# A nanobody against a DUF1905 domain

The surface covered in this study included helical stretches bearing acidic and basic side chains, strands with aromatic residues, and several loops. It belonged to a DUF1905 domain-containing protein from Actinomycetes, and the binder was a 125-residue nanobody. All structures and outcomes came from computation, not experiment.

Target sequence: MTYELRLPADFGDYAWEVEAKGWFPADVTAPDGTTYRVTFYDPVRLRHDVEADLAAGRTVPIARLIVVERVTADHMARAVARLPESFFR

Starting nanobody: QVQLVESGGGLVQAGGSLRLSCAASGRTFFIYAMGWFRQAPGKEREFVAAIKWITGSTYYADSVKGRFTISRDNAKNTVYLQMNSLKPEDTAVYYCAANEDSSYDLPNPSAYNYWGQGTQVTVSS

Computed backbone of the complex, before any changes:
């Protein structure tokens, strides 16, 4: 039994924009129907976002962070399929 | 498209408190940051506070630091502005705004793609 990535029905219309921006908040559904909120980042965008806040003296807590090479439907789905059950507890 | 609806404005005596809410609906997956701005009659719209959606990082105008707190509830797609120790100079229409792009100039109103209709806050002496 595996977790399932949930993307909006119209994701294909703006998938190129998501990949270019390098981050996407998404829902992941457990087999029992529980939905978890995760945040995907590519490494370039993650560094960019945290660097500015850290330079300003702020701590950057990011819950349920999943780093992928590219923020595309394929990369996100593969990452979710490989998550250990302990990732959500 | 994102729609923003403010609530919680009203009349309050100086020293009092109010809590504003802003509920976002529509294509909210792309919200990067949300903010509050205010405009008093005859004045320019000014930045009050902003919060980054994912990181929770907060930003405040100097005039409200220590008195106002911005917070969010991701599950409800809602941002709040808790306003304490209110002063007559806080009287204004308060606007909620949302940024879908990754602009880092969050105090700049040009960084925001969507705006609410505004809610009146009046602080009496």
């Amino acid at each position: 039994m595996t977790y399932e990535l949930r993307l909006p029905a119209d994701f294909g219309d703006y998938a190129w924009e998501v990949e270019a921006k390098g981050w996407f908040p998404a829902d992941v559904t457990a087999p029992d129907g529980t939905t978890y909120r995760v945040t995907f980042y590519d490494p370039v965008r993650l560094r960019h976002d945290v660097e500015a806040d850290l330079a300003a003296g702020r701590t950057v807590p990011i819950a349920r962070l999943i780093v992928v090479e590219r923020v595309t439907a394929d990369h996100m789905a593969r990452a979710v399929a490989r998550l250990p059950e302990s990732f959500f507890r | 498209q994102v729609q923003l609806v403010e609530s919680g404005g009203g009349l309050v005596q100086a020293g009092g408190s109010l809590r504003l809410s802003c509920a976002a609906s529509g294509r909210t997956f792309f919200i990067y940051a949300m903010g509050w701005f205010r405009q008093a009659p005859g004045k320019e719209r000014e930045f009050v506070a902003a919060i980054k959606w994912i990181t929770g990082s907060t930003y405040y105008a100097d005039s409200v630091k220590g008195r106002f707190t911005i917070s969010r509830d991701n599950a409800k797609n809602t941002v709040y502005l808790q306003m304490n120790s209110l002063k007559p100079e806080d009287t204004a229409v308060y606007y909620c705004a949302a940024n879908e792009d990754s602009s880092y100039d969050l105090p700049n109103p040009s960084a925001y793609n969507y705006w609410g209709q505004g809610t009146q806050v009046t602080v009496s002496s």

Residues were numbered sequentially along each chain, without an antibody numbering scheme. Every replacement was in the nanobody's binding loops, CDR1 to CDR3, and each trial was compared with the parent, the best design up to that point.

## The three binding loops

Trial 1 combined p.Phe29Arg, p.Phe30Val and p.Tyr32His in CDR1 with p.Ile54Phe in CDR2. The starting nanobody could not be placed reliably, so the old residues had no known partners. The set shifted predicted binding unfavorably. The variant's position was equally uncertain, leaving no contacts to explain this.

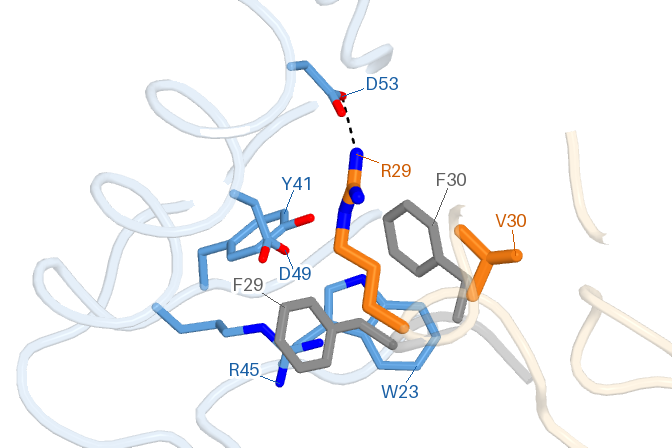
Replacements p.Phe29Arg and p.Phe30Val near target Trp23, Tyr41 and Asp49, with the old binder laid onto the new pose (old side chains gray, new orange, target residues blue). Here and below, any dashes link polar atoms that lie close in one sampled model; a bond that most other predictions lack is treated as absent in the text.

Trial 2 made p.Phe29Arg, p.Ser57Trp and, in CDR3, p.Tyr104Glu, again without known prior contacts. Predicted binding improved, and this became the parent. Arg29 lay against target Pro8, Phe24 and Pro25, hydrogen-bonded to the Pro25 backbone and formed a salt bridge with target Asp27, despite the target's like-charged Arg37 nearby. Trp57 covered target Arg58 and Pro61 and hydrogen-bonded to the Thr59 backbone. Glu104 rested on target Ala52, near Asp53. Anchors in all three loops may have settled the nanobody, but no replacement could take sole credit.

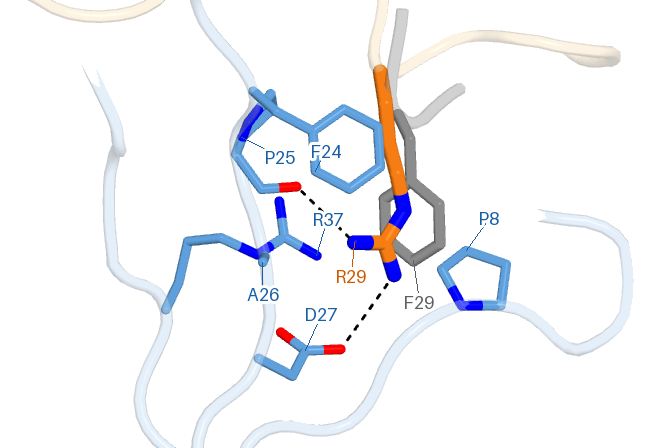
Replacement p.Phe29Arg with target Pro8, Phe24, Pro25, Asp27 and Arg37.

Trial 3 introduced p.Arg27Asp, p.Ile31Leu and p.Thr55Leu. Binder Arg27 had paired with target Glu17, Ile31 had grazed target Trp23, and Thr55 had rested on target Pro61. The changes seemed to diminish predicted affinity greatly, and no dependable placement remained. Putting an acid where a base had faced glutamate was one plausible cause.

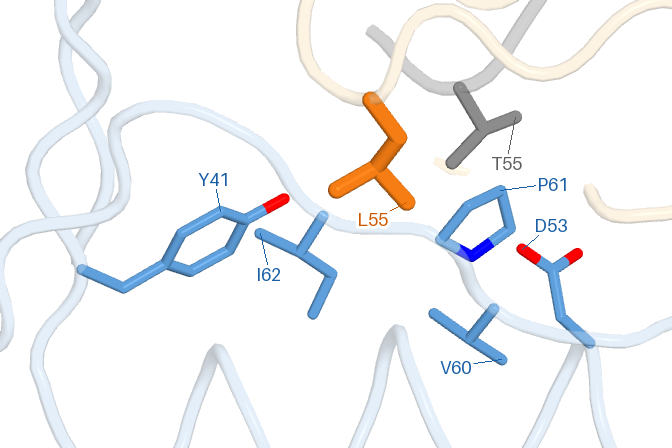
Replacement p.Thr55Leu with target Val60, Pro61 and Ile62.

Trial 4 brought p.Arg29Thr, p.Tyr32Asp, p.Thr55Lys and p.Glu104Ser. Arg29, Thr55 and Glu104 had the contacts described above, while Tyr32 lay against target Trp23 and Asp49. In the parent, these replacements shifted modelled binding very unfavorably. The complex became uncertain; Asp32 might have repelled target Asp49, though too much changed to tell.

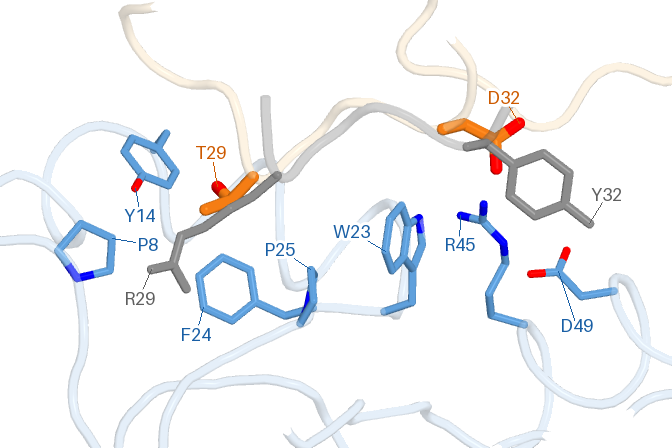
Replacements p.Arg29Thr and p.Tyr32Asp with target Trp23, Phe24, Pro25 and Asp49.

## CDR1 and the target's helical and aromatic surface

Trial 5 paired p.Arg29Gly with p.Ser102Gly, removing the arginine beside target Pro25 and Asp27 and a serine hydrogen-bonded to target Arg45. The binding prediction was about unchanged, and the parent stayed. Gly29 made a backbone hydrogen bond to target Lys21, Gly102 brushed Arg45, and binder Arg27 gained contact with target Tyr14. These gains may have offset the losses; Arg29 appeared dispensable despite its many partners.

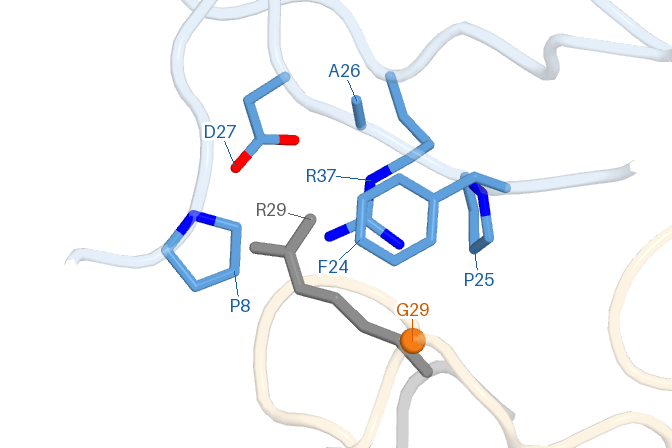
Replacement p.Arg29Gly with target Pro8, Phe24, Pro25 and Asp27.

Trial 6 restored two starting residues through p.Arg29Phe and p.Trp57Ser, and added p.Ala111Glu. Arg29 had lain by target Pro25, Trp57 had covered target Arg58 and Pro61, and Ala111 had no steady partner. Predicted affinity fell. Phe29 packed against target Tyr14, Phe24 and Pro25, but Ser57 only skimmed target Asp53 and Arg58, and Glu111 found no partner. Binder Thr55 moved from target Pro61 to Val60. Since Arg29 had been expendable, losing the tryptophan's broad ring seemed the likelier cause.

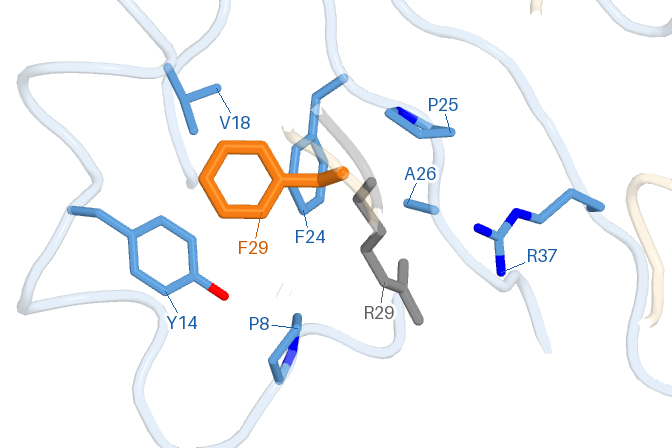
Replacement p.Arg29Phe with target Tyr14, Phe24 and Pro25.

Trial 7 made p.Arg27Tyr, p.Phe30Tyr and p.Tyr59Phe. Arg27 had paired with target Glu17, Phe30 had lain among target Tyr14, Glu17, Val18 and Lys21, and Tyr59 had leaned on target Arg58. The trio moved computed binding unfavorably. No trustworthy arrangement emerged, so the lost positive charge was only a suspect.

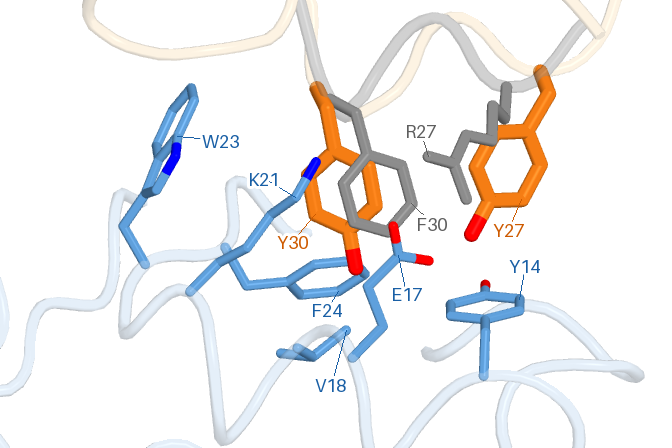
Replacements p.Phe30Tyr and p.Arg27Tyr with target Tyr14, Glu17, Val18 and Lys21.

Trial 8 combined p.Phe30Lys, at that same helical patch, with p.Ala111Val, away from any steady contact. Binding was predicted to improve, and both were carried forward. Lys30 took over the salt bridge to target Glu17, while binder Arg27 moved to target Asp10, Asp13 and Tyr14. Val111 remained unengaged. The likely benefit was that two basic side chains now shared this acidic stretch.

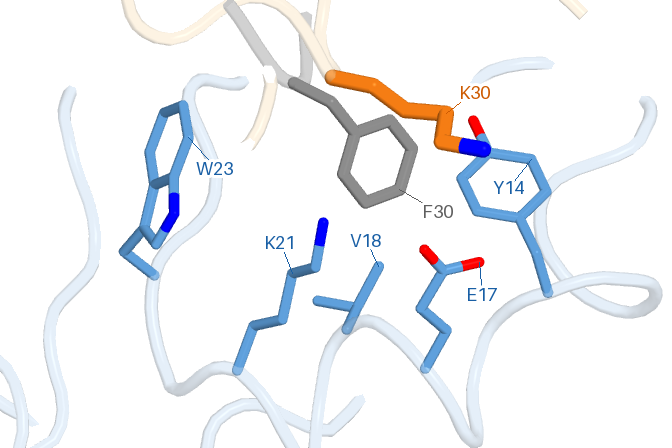
Replacement p.Phe30Lys with target Tyr14, Glu17, Val18 and Lys21.

## Around target Trp23 and Tyr14

Trial 9 changed only the serine bonded to target Arg45, through p.Ser102His. This seemed to enhance predicted affinity and gave a new parent. His102 nestled against target Lys21, Trp23 and Asp49 and hydrogen-bonded to Asp49. A ring able both to pack and to donate a hydrogen bond probably suited this mixed site, outweighing losses elsewhere, including the bridge from binder Arg27 to target Asp13.

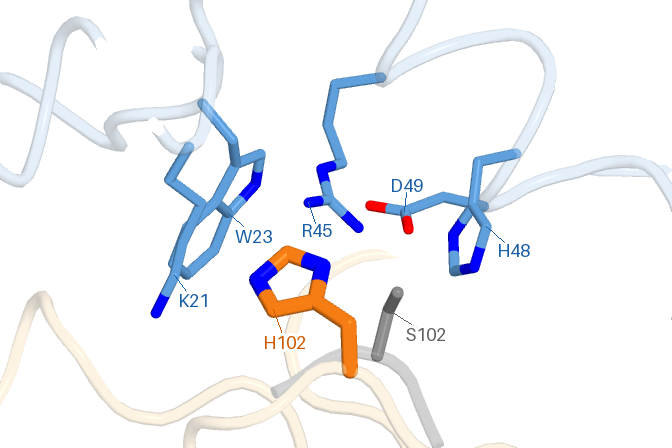
Replacement p.Ser102His with target Lys21, Trp23, Arg45 and Asp49.

Trial 10 introduced p.Arg27Leu, p.Ile54Leu and p.Trp57Lys. Arg27 had engaged target Asp10 and Tyr14, Ile54 had touched target Trp23, Thr39 and Ile62, and Trp57 had covered target Arg58 and Pro61. The set pushed predicted binding sharply down, with no reliable docking. It removed a salt bridge and may have put lysine against the target's like-charged Arg58.

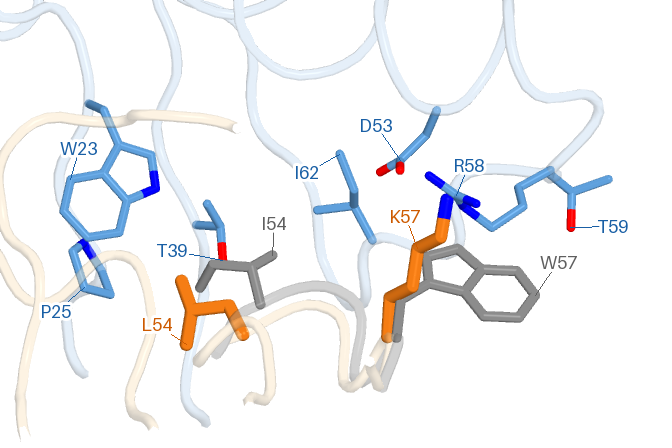
Replacements p.Ile54Leu and p.Trp57Lys near target Trp23, Arg58 and Ile62, with the variant laid onto the earlier design's pose.

Trial 11 made p.Arg27Met alone, replacing the partner of target Asp10 and Tyr14. Computed binding weakened. Met27 still touched Tyr14 but could not form a salt bridge, and binder Lys30 also lost its bridge to target Glu17. Methionine is long and flexible like arginine, so the missing charge was the likely difference.

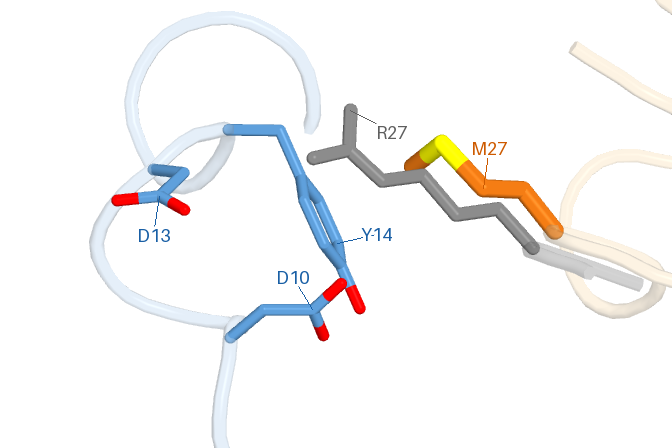
Replacement p.Arg27Met with target Asp10, Asp13 and Tyr14.

Trial 12 combined p.Arg27Val, p.Ile31Ala, p.Tyr32Trp and p.Ile54Tyr. Arg27 and Ile54 had the partners given in trial 10, Ile31 had grazed target Trp23, and Tyr32 had touched target Asp49. Expected affinity dropped steeply, and the nanobody's position became unclear. Larger rings may have crowded the interface, on top of the charge lost at position 27.

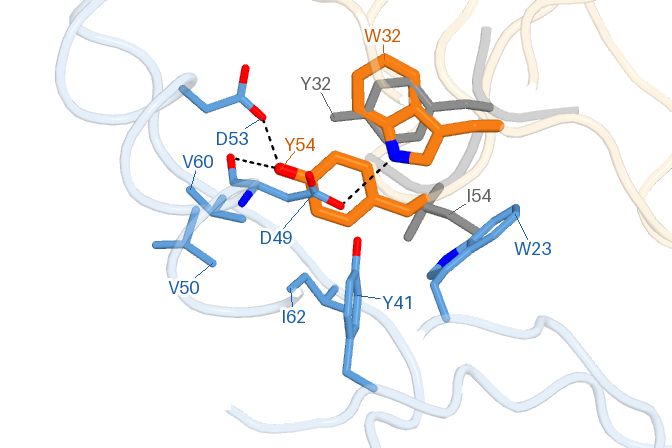
Replacements p.Ile54Tyr and p.Tyr32Trp with target Trp23, Tyr41, Asp49 and Ile62.

## CDR2 and the target loop around Pro61

Trial 13 isolated p.Thr55Leu, at the threonine resting on target Pro61. Placed in the parent, it shifted predicted binding very unfavorably. Leu55 packed against target Ile62 instead, while binder Ile54 lost Ile62 and gained target Pro25. The bulkier side chain apparently displaced its neighbor, and it could also have contributed to the result of trial 3.

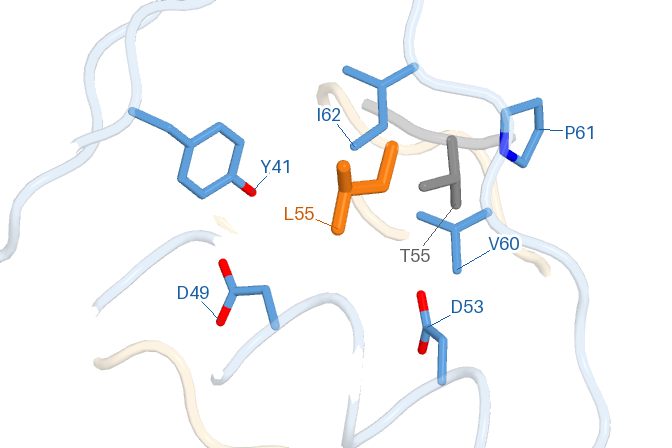
Replacement p.Thr55Leu with target Val60, Pro61 and Ile62.

Trial 14 paired p.Ile54Val with p.Pro109Glu. Ile54 had touched target Trp23, Thr39 and Ile62, whereas Pro109 had no lasting contact. Predicted binding was essentially level, and neither was kept. Val54 retained the same partners and Glu109 found none, suggesting that isoleucine's extra carbon added little.

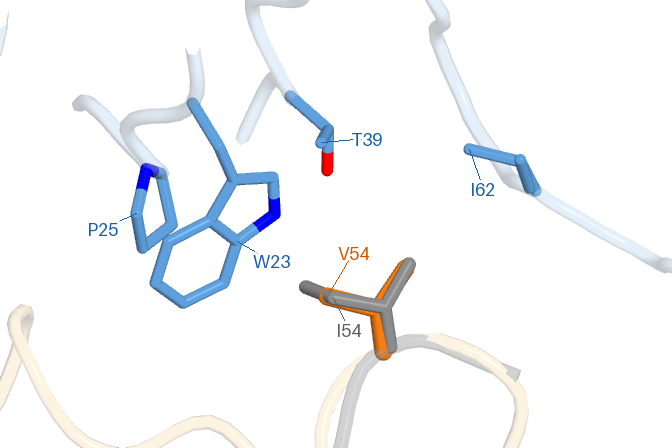
Replacement p.Ile54Val with target Trp23, Thr39 and Ile62.

Trial 15 made p.Arg27Trp, p.Lys30Val and p.Trp57Ser. The old residues had bridged to target Asp10, bridged to target Glu17 and covered the target's Pro61 loop, respectively. Modelled affinity diminished greatly, and no convincing complex formed. Stripping anchors from both CDR1 and CDR2 probably left too little to hold it.

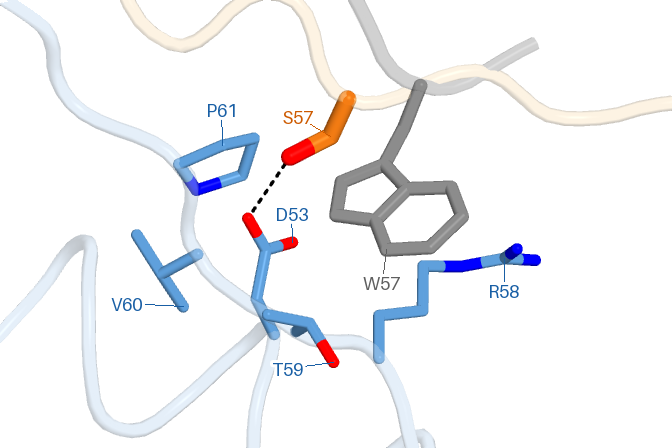
Replacement p.Trp57Ser with target Arg58, Thr59 and Pro61.

## Where CDR2 and CDR3 met the target

Trial 16 introduced p.Tyr32Ala, p.Ile54Thr, p.Glu100Leu and p.Ser110Asp. Tyr32 had touched target Asp49, Ile54 had lain by target Trp23 and Ile62, and Ser110 had no steady partner. Glu100 had made a backbone hydrogen bond to target Lys21 while sitting near the like-charged Glu17. Together they shifted predicted binding favorably, and all entered the parent. Thr54 hydrogen-bonded to Trp23 and still touched Ile62, Leu100 kept the backbone bond, Ala32 grazed Trp23, and Asp110 stayed unengaged. The new hydrogen bond and relief of repulsion were plausible reasons, though neither was isolated.

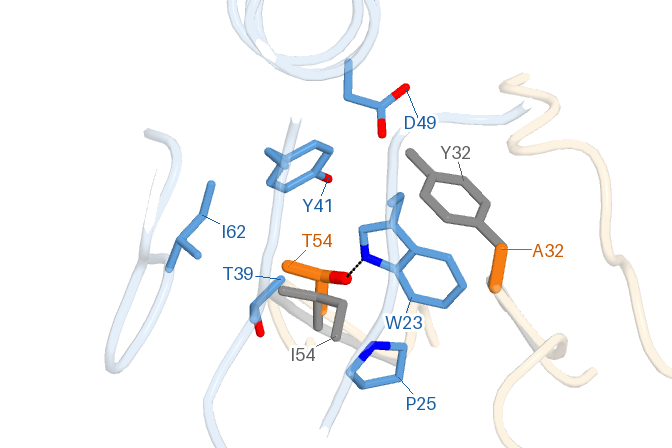
Replacements p.Ile54Thr and p.Tyr32Ala with target Trp23, Asp49 and Ile62.

Trial 17 combined p.Lys30Leu, p.Leu100Glu and p.His102Arg. Lys30 had engaged target Tyr14 and Glu17, Leu100 had bonded through backbone to target Lys21, and His102 had sat among target Lys21, Trp23, Arg45 and Asp49. Predicted binding was much weaker. Glu100 and Arg102 formed salt bridges with target Lys21 and Asp49, respectively, and Leu30 packed against target Tyr14 and Phe24. However, Glu100 again sat near Glu17, binder Arg27 left target Asp10 for Glu17, and binder Thr54 lost Trp23 and Ile62. The new bridges apparently could not repay that disruption.

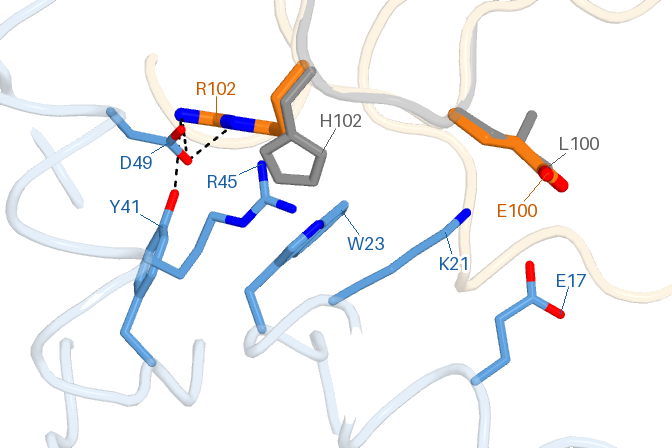
Replacements p.His102Arg and p.Leu100Glu with target Glu17, Lys21, Trp23 and Asp49.

Trial 18 paired p.Arg27Tyr with p.Thr54Val, replacing the partner of target Asp10 and Tyr14 and the hydroxyl bonded to target Trp23. This seemed to reduce predicted affinity severely, leaving the binding geometry unresolved. Valine had been tolerated in trial 14, which cast suspicion on position 27, but the lost hydrogen bond may also have mattered.

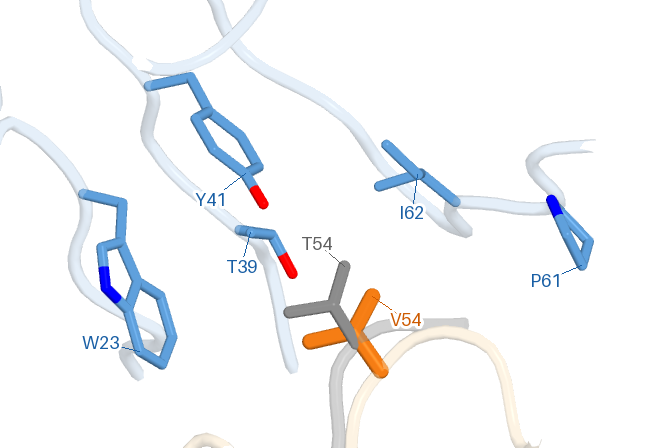
Replacement p.Thr54Val with target Trp23, Thr39 and Ile62.

Trial 19 made p.Tyr59Asn, replacing a residue that had packed against and hydrogen-bonded to target Arg58. It left predicted binding roughly where it was and was not kept. Asn59 had no steady partner, while binder Trp57 gained packing against target Thr59. The tyrosine's contacts therefore seemed minor or readily compensated.

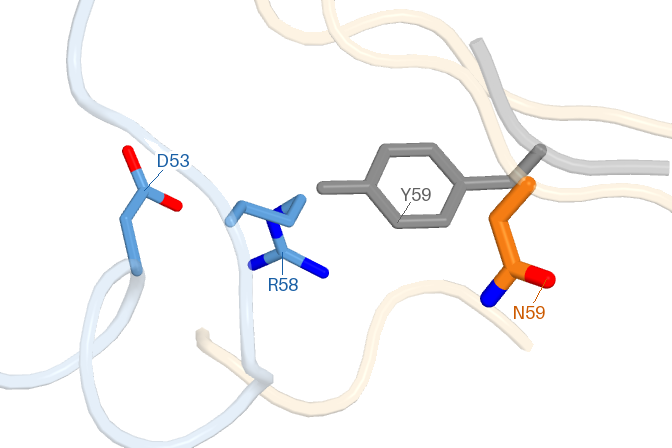
Replacement p.Tyr59Asn with target Asp53 and Arg58.

## The whole interface

The best design came from trial 16 and carried the replacements of trials 2, 8, 9 and 16. It was predicted to bind far better than the start, with a confidently modelled interface.

Final nanobody: QVQLVESGGGLVQAGGSLRLSCAASGRTRKIAAMGWFRQAPGKEREFVAAIKWTTGWTYYADSVKGRFTISRDNAKNTVYLQMNSLKPEDTAVYYCAANLDHSEDLPNPDVYNYWGQGTQVTVSS

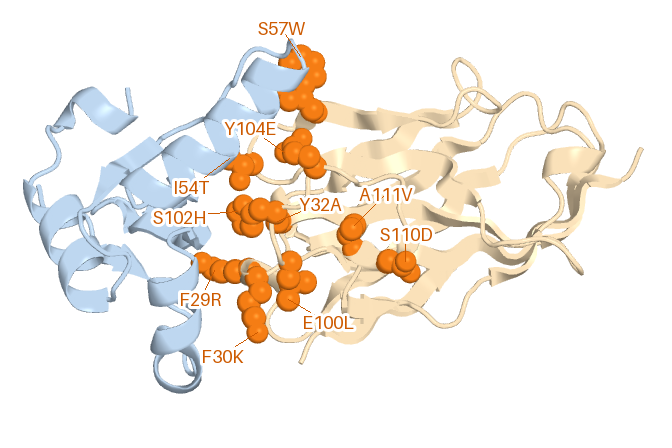
The final complex, with the target pale blue, the binder pale orange and side chains differing from the start as orange spheres.

The predictions favored positive charge at binder positions 27 and 30, facing target Asp10 and Glu17 and packing against Tyr14. They also favored histidine at 102, between target Trp23 and Asp49. Along the target's Pro61 loop, the preferred residues were a compact threonine at 55 and, on less direct evidence, a broad tryptophan at 57. A small hydrogen-bonding side chain at 54 and an uncharged one at 100 were supported only as part of a group.

Binder Lys52 and Glu104 added salt bridges to target Asp53 and Arg58, respectively, though neither was tested alone. Positions 29 and 59 appeared more forgiving than their contacts implied, and 109 to 111 made no steady contact. The predictions argued against removing CDR1's charges at 27 and 30, enlarging position 55, shrinking position 57, or placing an acid near target Glu17.